Mutating a minibinder against a Pseudanabaena GNAT family acetyltransferase

The target is a GNAT family acetyltransferase from Pseudanabaena.

Target sequence: MGIPKTLTQPLIRAYQDADLDAIAQLWYNTWHETFPNLQHPHPYPEWRELLLTKLIPQGSTWIAEVEQQIAGFMLIFPEKSYIDQLFVDRRYQSHGIGAQFLDHAKSLHPQGLRLYTLRENTRARVFYERNGFIASELSVNTFNGQPNVEYIWKPRQ

Starting minibinder: MKEIEIDPDMSIEDLREFAKAYEKEQGMEKPLTKEEFEEVLSRYLSEEDAKRLADEMEIAQGMQ

Folding the sequences together gives this model.
Amino acid sequence: MGIPKTLTQPLIRAYQDADLDAIAQLWYNTWHETFPNLQHPHPYPEWRELLLTKLIPQGSTWIAEVEQQIAGFMLIFPEKSYIDQLFVDRRYQSHGIGAQFLDHAKSLHPQGLRLYTLRENTRARVFYERNGFIASELSVNTFNGQPNVEYIWKPRQ
Amino acid sequence: MKEIEIDPDMSIEDLREFAKAYEKEQGMEKPLTKEEFEEVLSRYLSEEDAKRLADEMEIAQGMQ
Repeated sequence: MGIPKTLTQPLIRAYQDADLDAIAQLWYNTWHETFPNLQHPHPYPEWRELLLTKLIPQGSTWIAEVEQQIAGFMLIFPEKSYIDQLFVDRRYQSHGIGAQFLDHAKSLHPQGLRLYTLRENTRARVFYERNGFIASELSVNTFNGQPNVEYIWKPRQ
Repeated sequence: MKEIEIDPDMSIEDLREFAKAYEKEQGMEKPLTKEEFEEVLSRYLSEEDAKRLADEMEIAQGMQ
């Protein structure tokens, strides 16, 4: 018996400095789980350093908790209403955490949201489309050899 | 077209926008590779800073 499947609602809250190591490790591990056919191009300390020195200070970071355990994080660059990172721990996937993150993002940015995901990441693309995002253009800068797709959400008027 | 300031402390968002603007200006049909992006950055920055920013972009870009 591993992770409880139906016990609790996730709590979405703002990032706190004590969260750094937990979300850096989650970020690093989830990348491996998402891209099992790719080797990690950079060692863990570089991922932690980037999160600490650039992404967190430049963005708005949100944490999902389940029973006081960090289950995911979302990072938004608010000037462009851009979701830069959205990761849910594998143990908590299919608990609605991703949709709750998107609802939270929509409440913060009611004018619209943008993001990129890998073209070949069918699971993520279905997820965003189910949550009202529409694919717009093939993205650039896929150093790992895989193109991104831009998704845009806009409120109905 | 707005001008993007190139400096060693560029945000990830600015790096993404710079790469897109450069690719559009050059008429590229495929995205810059990491090596190409690093070379472009090295025209404005030290080799060390260009490498660091290209590495940071690679980490951030692959994460969705």

All structures and binding outcomes below were computed by a model, and none was measured.

The first variant combined E13L, P31Q and I59N and was predicted to be neutral. Binder Leu13 kept the old glutamate's contacts with target Phe77 and Lys80 and added Tyr82, while Gln31 traded target Val140 for Asn141. In the binder's third helix, Asn59 gave up isoleucine's packing against target Trp27 and Trp47 but hydrogen bonded to the Glu46 backbone. Gains and losses may have cancelled. The starting design remained the template, the best design so far.

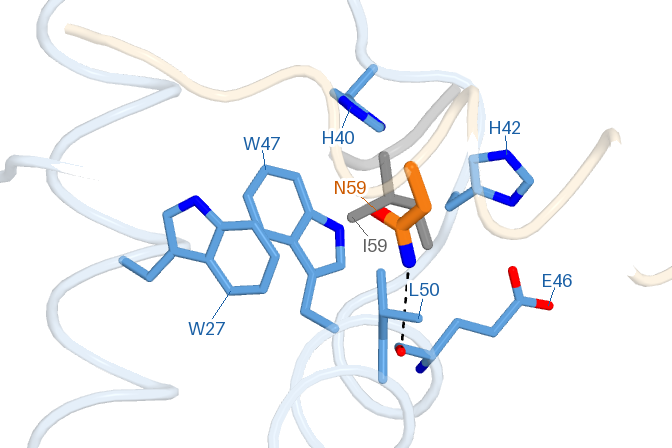
I59N beside target Trp27, His42, Glu46, Trp47 and Leu50, with the old side chain gray, the new one orange and target residues blue. Dashes in these pictures mark polar contacts in a single prediction; the description keeps to bonds found in a majority of the models.

E17D, E23R and L53I together left predicted affinity about the same. The shorter Asp17 still formed a salt bridge with target Lys80, and Arg23 reached the target's Ser139 backbone and Asn141. Position 53 had little contact as either residue. Binder Lys20 lost its hydrogen bond to target Tyr116, possibly offsetting the gain. None was kept.

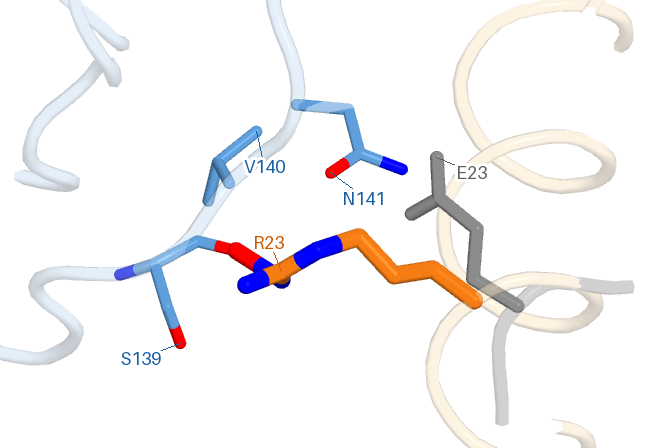
E23R near target Ser139, Val140 and Asn141.

Pairing K20D with M63L was also computed to be neutral. The charge reversal cost binder Lys20 its salt bridge to target Glu137 and its hydrogen bond to Tyr116. Leu63 held methionine's contact with target Gln85 and added Asp84 and Leu115. Either this compensated or the lysine's bonds were worth little. The template stayed.

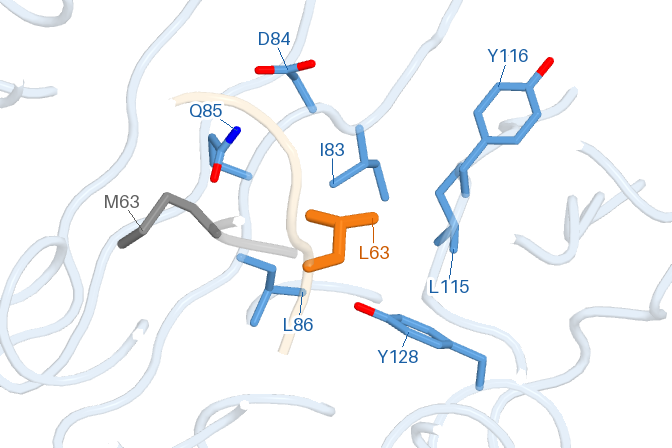
M63L among target Asp84, Gln85 and Leu115, with the old binder laid onto the new pose.

E13V alone was expected to help. In the binder's first helix, valine lay against target Phe77 and Lys80, as glutamate had, and also against Tyr82. Binder Glu17 switched its salt bridge from target Lys80 to Arg114. An aromatic patch plausibly prefers a nonpolar neighbor to a carboxylate. Leucine had touched the same residues without a net gain, but its companion mutations could have masked one. This variant became the template.

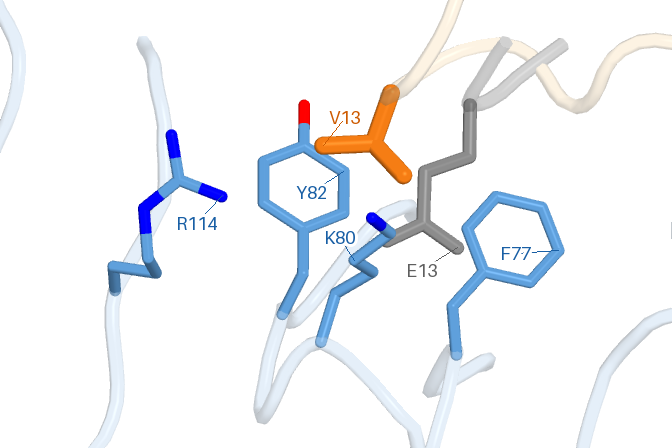
E13V with target Phe77, Lys80, Tyr82 and Arg114.

With S11E and V13Y, predicted affinity hardly moved. Tyr13 covered the same patch as valine and added a hydrogen bond to target Arg114. Glu11 settled against target Gln58, which lost its hydrogen bond to the backbone of binder Asp9. The patch seemed to have room for a ring without clearly rewarding one, and Val13 stayed.

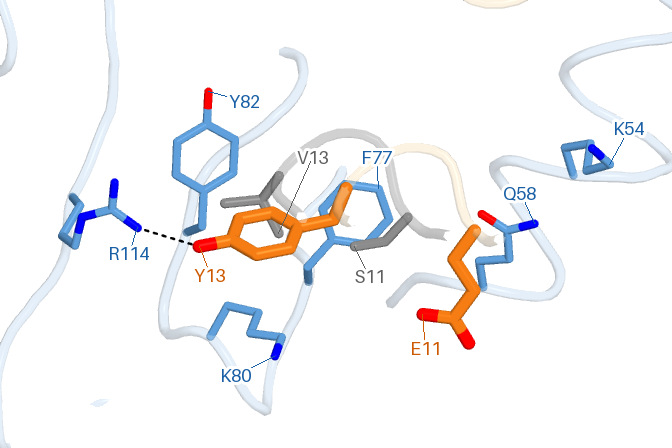
V13Y and S11E near target Gln58, Phe77, Lys80, Tyr82 and Arg114.

L32R with G62E was predicted to be deleterious. The model could not place this variant reliably, so its contacts are unknown. In the template, binder Leu32 sat in a loop grazing target Thr142, and the backbone of Gly62 hydrogen bonded to target Trp31. A long, charged side chain may have fitted poorly at either site. Both were dropped.

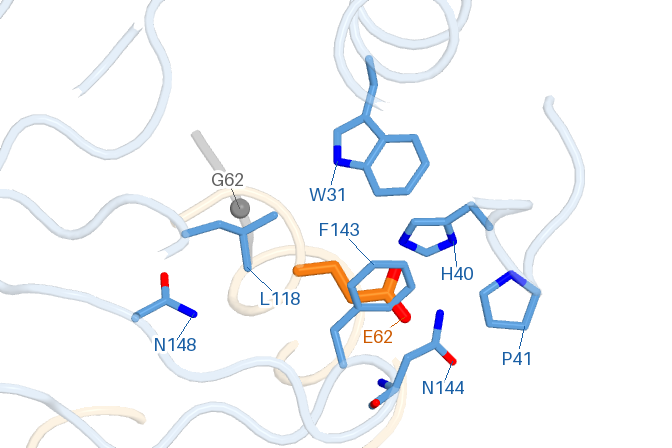
G62E near target Trp31, His40, Pro41 and Asn144, with the variant laid onto the earlier design's pose.

Predicted affinity increased with K20Q and Q61L, although both positions lost contacts. Gln20 lacked lysine's salt bridge to target Glu137, and Leu61 had no lasting partner where glutamine had touched target Asn141. Elsewhere, binder Ala19 came to rest on target Thr142, Glu23 hydrogen bonded to that threonine, and Glu17 regained target Lys80. Better seating of the first helix may explain the gain, but neither mutation can be credited alone. Both entered the template.

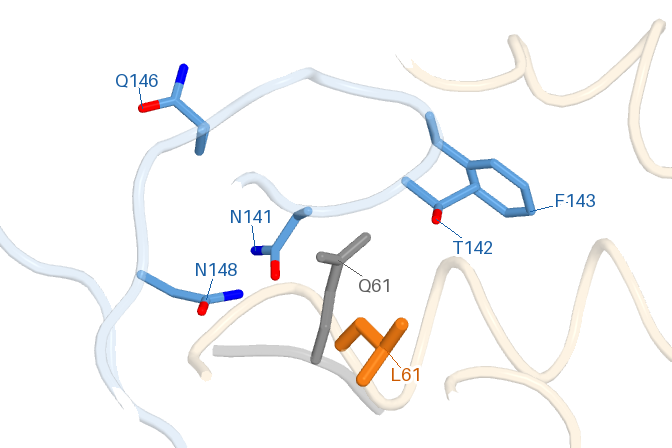
Q61L beside target Asn141, Thr142, Phe143 and Asn148.

The combination of L32F, E58R and G62A was computed to be unfavorable. Binder Leu32 had made a backbone-to-backbone hydrogen bond with target Phe143, whereas Phe32 packed against that residue. Arg58 retained glutamate's contacts with target His42 and Phe143 and added His40 and Pro41, and the Ala62 backbone bonded to target Trp31. However, binder Arg16 and Glu23 lost their hydrogen bonds to target Asn141 and Thr142, which perhaps outweighed the additions. The template was unchanged.

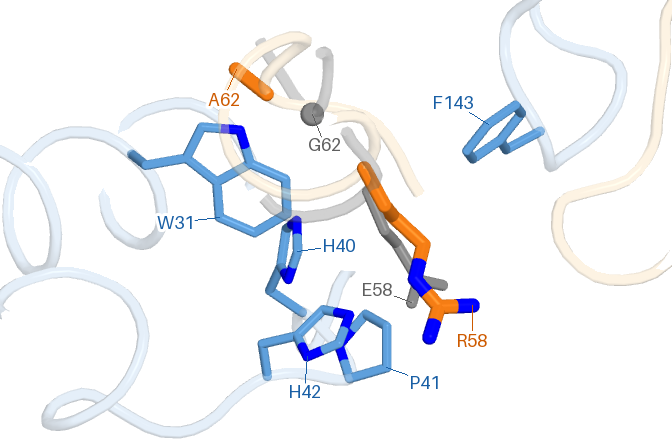
E58R and G62A with target Trp31, His40, Pro41, His42 and Phe143.

E58R with M63R was expected to hurt badly. Binder Met63 had nestled against target Thr30, Trp31 and Phe87, a largely aromatic surface that arginine only brushed, probably because its charge favors water. Arg58 touched target Pro41, His42 and Phe143 but lacked glutamate's hydrogen bond to His42. The first helix again let go of target Asn141 and Thr142, a loss shared by both Arg58 variants. Neither mutation was kept.

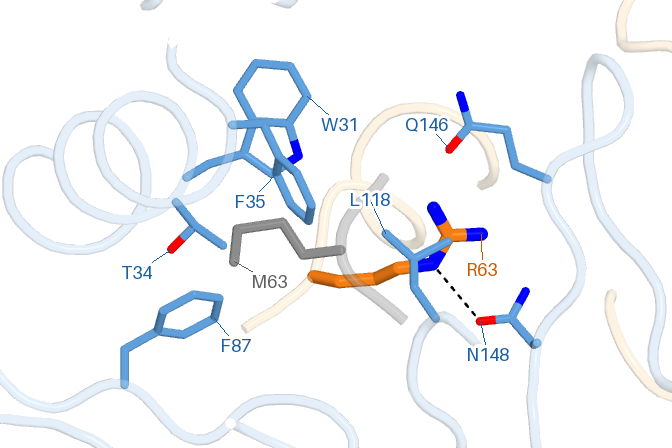
M63R near target Trp31, Phe87 and Asn148.

For E17Y, A54I and E58F, predicted affinity decreased sharply, and no trustworthy binding arrangement emerged. In the template, binder Glu17 paired with target Lys80 and Arg114, Glu58 hydrogen bonded to target His42, and Ala54 skimmed target Phe143. Replacing both acids with rings and enlarging the alanine could have removed useful polar contacts or caused crowding. All three were discarded.

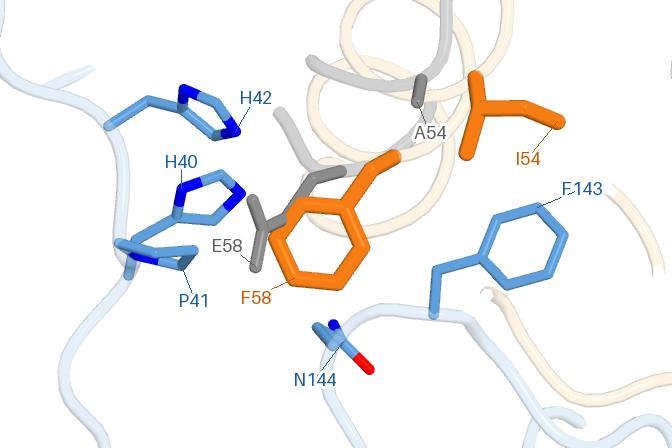
E58F and A54I near target His40, Pro41, His42 and Phe143.

L15V plus E17I was predicted to be strongly deleterious. Val15 lost only leucine's faint contact with target Lys54. Ile17 could lean on target Lys80 but could not replace the salt bridges to Lys80 and Arg114, and the first helix's contacts with target Asn141 and Thr142 disappeared. Since aspartate had been tolerated, position 17 probably needs negative charge, though it was never changed alone. The template stood.

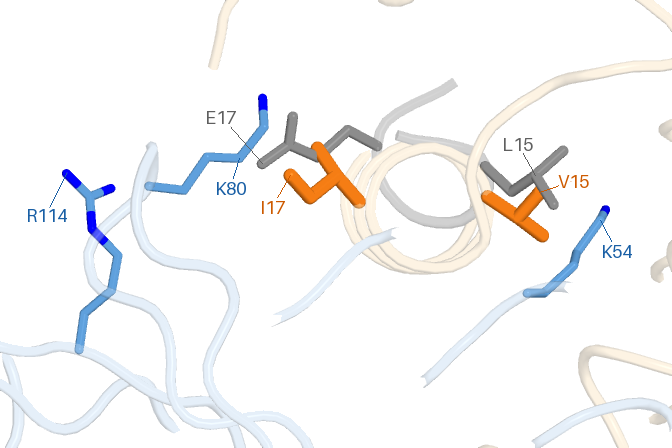
E17I and L15V with target Lys54, Lys80 and Arg114.

M57L, I59R and G62D were together computed to be favorable. Binder Gly62 had only skirted target Trp31 and Phe35, whereas Asp62 hydrogen bonded to target His42 and Asn144, both suitable donors for a carboxylate. Arg59 left target Trp27 and Trp47 but stayed against His42, Leu50 and the acidic Glu46. Leu57 kept methionine's contact with target Phe143, though not with Thr142. Binder Glu17 also gained a hydrogen bond to target Tyr116 while losing Lys80. The aspartate's bonds are an appealing but untested explanation. All three were carried forward.

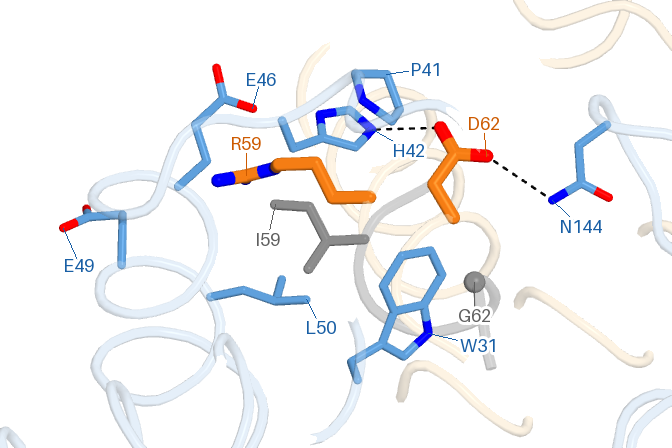
I59R and G62D with target His42, Glu46, Leu50 and Asn144.

A variant carrying R16K, K34Y and A54V showed a large decrease in predicted affinity. Binder Arg16 had lain on target Tyr116 and hydrogen bonded to Asn141, while lysine bonded to Tyr82 instead. Tyr34 touched target Phe143 just as Lys34 had, and Val54 lost alanine's slight contact there. Binder Glu17 also lost target Tyr116. Arginine's flat guanidinium group may provide packing and bonding that charge alone cannot. The template was retained.

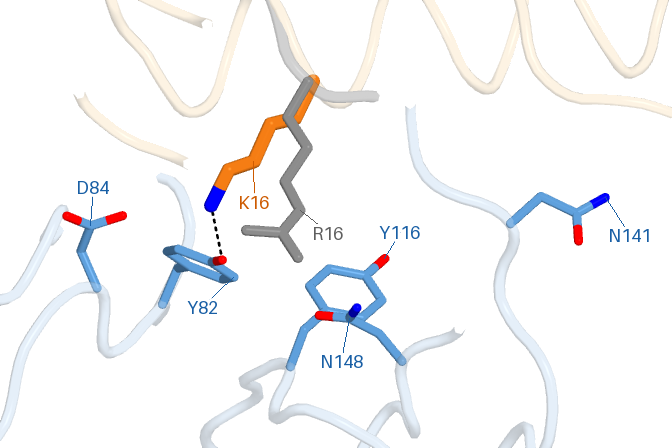
R16K with target Tyr82, Tyr116 and Asn141.

D14N with D62E was expected to hurt. Asn14 reduced a salt bridge with target Lys80 to a hydrogen bond. Glu62 still bonded to target His42 and reached Pro41, but it missed Asn144, as did the backbone of neighboring binder Leu61. The extra methylene may have put the carboxylate out of position, which would also fit the earlier G62E result. Both aspartates stayed.

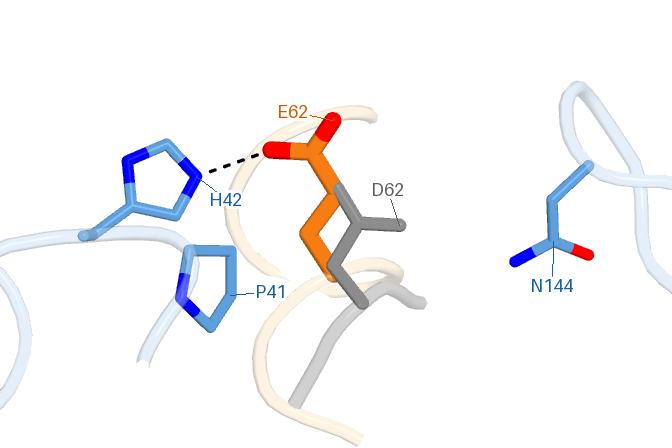
D62E with target Pro41, His42 and Asn144.

Q26Y and D55T were predicted to be beneficial as a pair. Neither binder position touched the target consistently before or after, so direct contacts do not explain this. Binder Arg59 did gain a salt bridge with target Glu46 while leaving His42 and Leu50. Removing Asp55, one helical turn away, might have freed the arginine or eased repulsion from Glu46. This variant became the template.

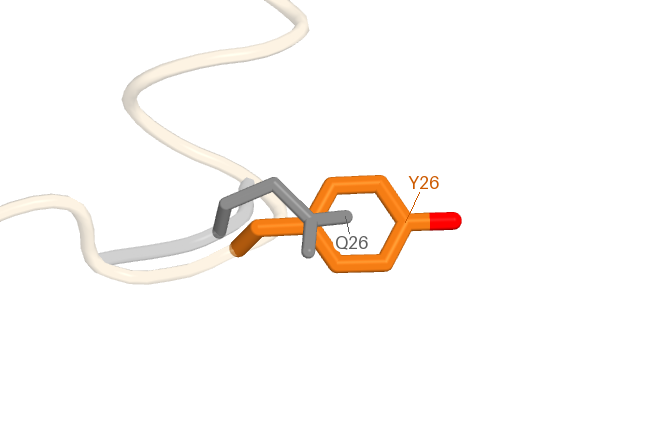
Q26Y, with no target residue close enough to be drawn.

On its own, L61F was computed to be highly unfavorable. Binder Leu61 by now rested on target Asn141 and Thr142, and phenylalanine kept both contacts while its backbone hydrogen bonded to Asn144. The local contacts therefore offer no explanation. Farther off, binder Glu17 left target Tyr116 for Lys80, suggesting that the bulkier ring shifted the binder. Leucine was retained.

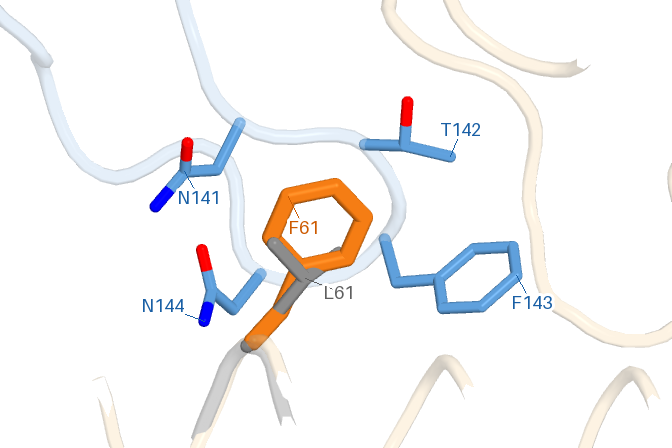
L61F beside target Asn141, Thr142, Phe143 and Asn144.

Predicted affinity fell steeply with L53D and L57F. Asp53 remained at the edge of target Lys54, and Phe57 contacted target Phe143 as leucine had. Yet binder Arg16 lost its hydrogen bond to target Asn148, and Glu17 again left Tyr116. Swapping these leucines for a charge and a ring may have disturbed the binder's own helix packing. Neither was adopted.

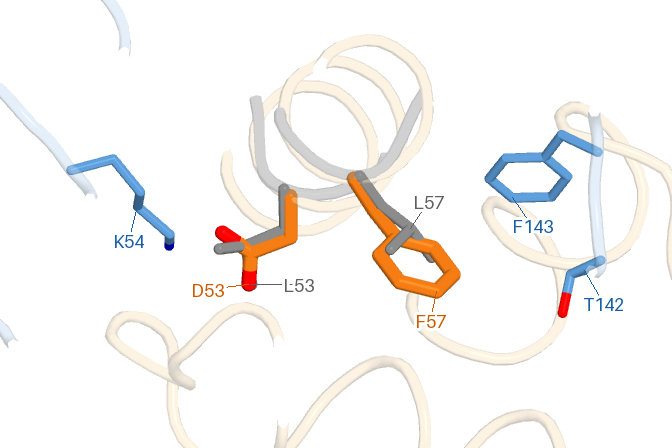
L57F and L53D near target Lys54, Thr142 and Phe143.

The best design overall was the template carrying E13V, K20Q, Q26Y, D55T, M57L, I59R, Q61L and G62D. Its interface was modelled with confidence, and its predicted binding was far better than that of the starting design.

Final minibinder: MKEIEIDPDMSIVDLREFAQAYEKEYGMEKPLTKEEFEEVLSRYLSEEDAKRLATELERALDMQ

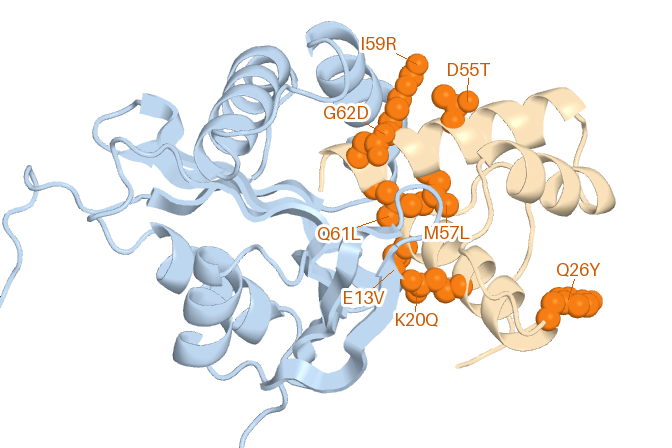
The whole final complex, with the target pale blue, the binder pale orange and side chains that differ from the start as orange spheres.

For this target, the predictions favor a first helix with valine or a similar uncharged residue at binder position 13, against target Phe77 and Tyr82. They favor acids at 14 and 17 for target Lys80 and Arg114, and arginine at 16 to lie on target Tyr116 and bond to Asn141 and Asn148. Binder Ala19 and Glu23 hold target Thr142, while Leu32, Lys34, Phe37, Leu57 and Glu58 surround target Phe143.

In the third helix, the predictions favor arginine at 59 facing target Glu46 and Glu49, leucine at 61, and the short aspartate at 62 for target His42 and Asn144. Position 63 appears to need a nonpolar side chain, with methionine finally resting on target Trp27 and Trp47.

They argue most directly against phenylalanine at 61. On the weaker evidence of combined mutations, they also disfavor neutralizing 14 or 17, lysine at 16, aspartate at 53, larger residues at 54, phenylalanine at 57, replacing Glu58, glutamate at 62 and arginine at 32 or 63. New local contacts often failed to raise predicted affinity when the first helix lost its hold on target Tyr116, Asn141 or Thr142.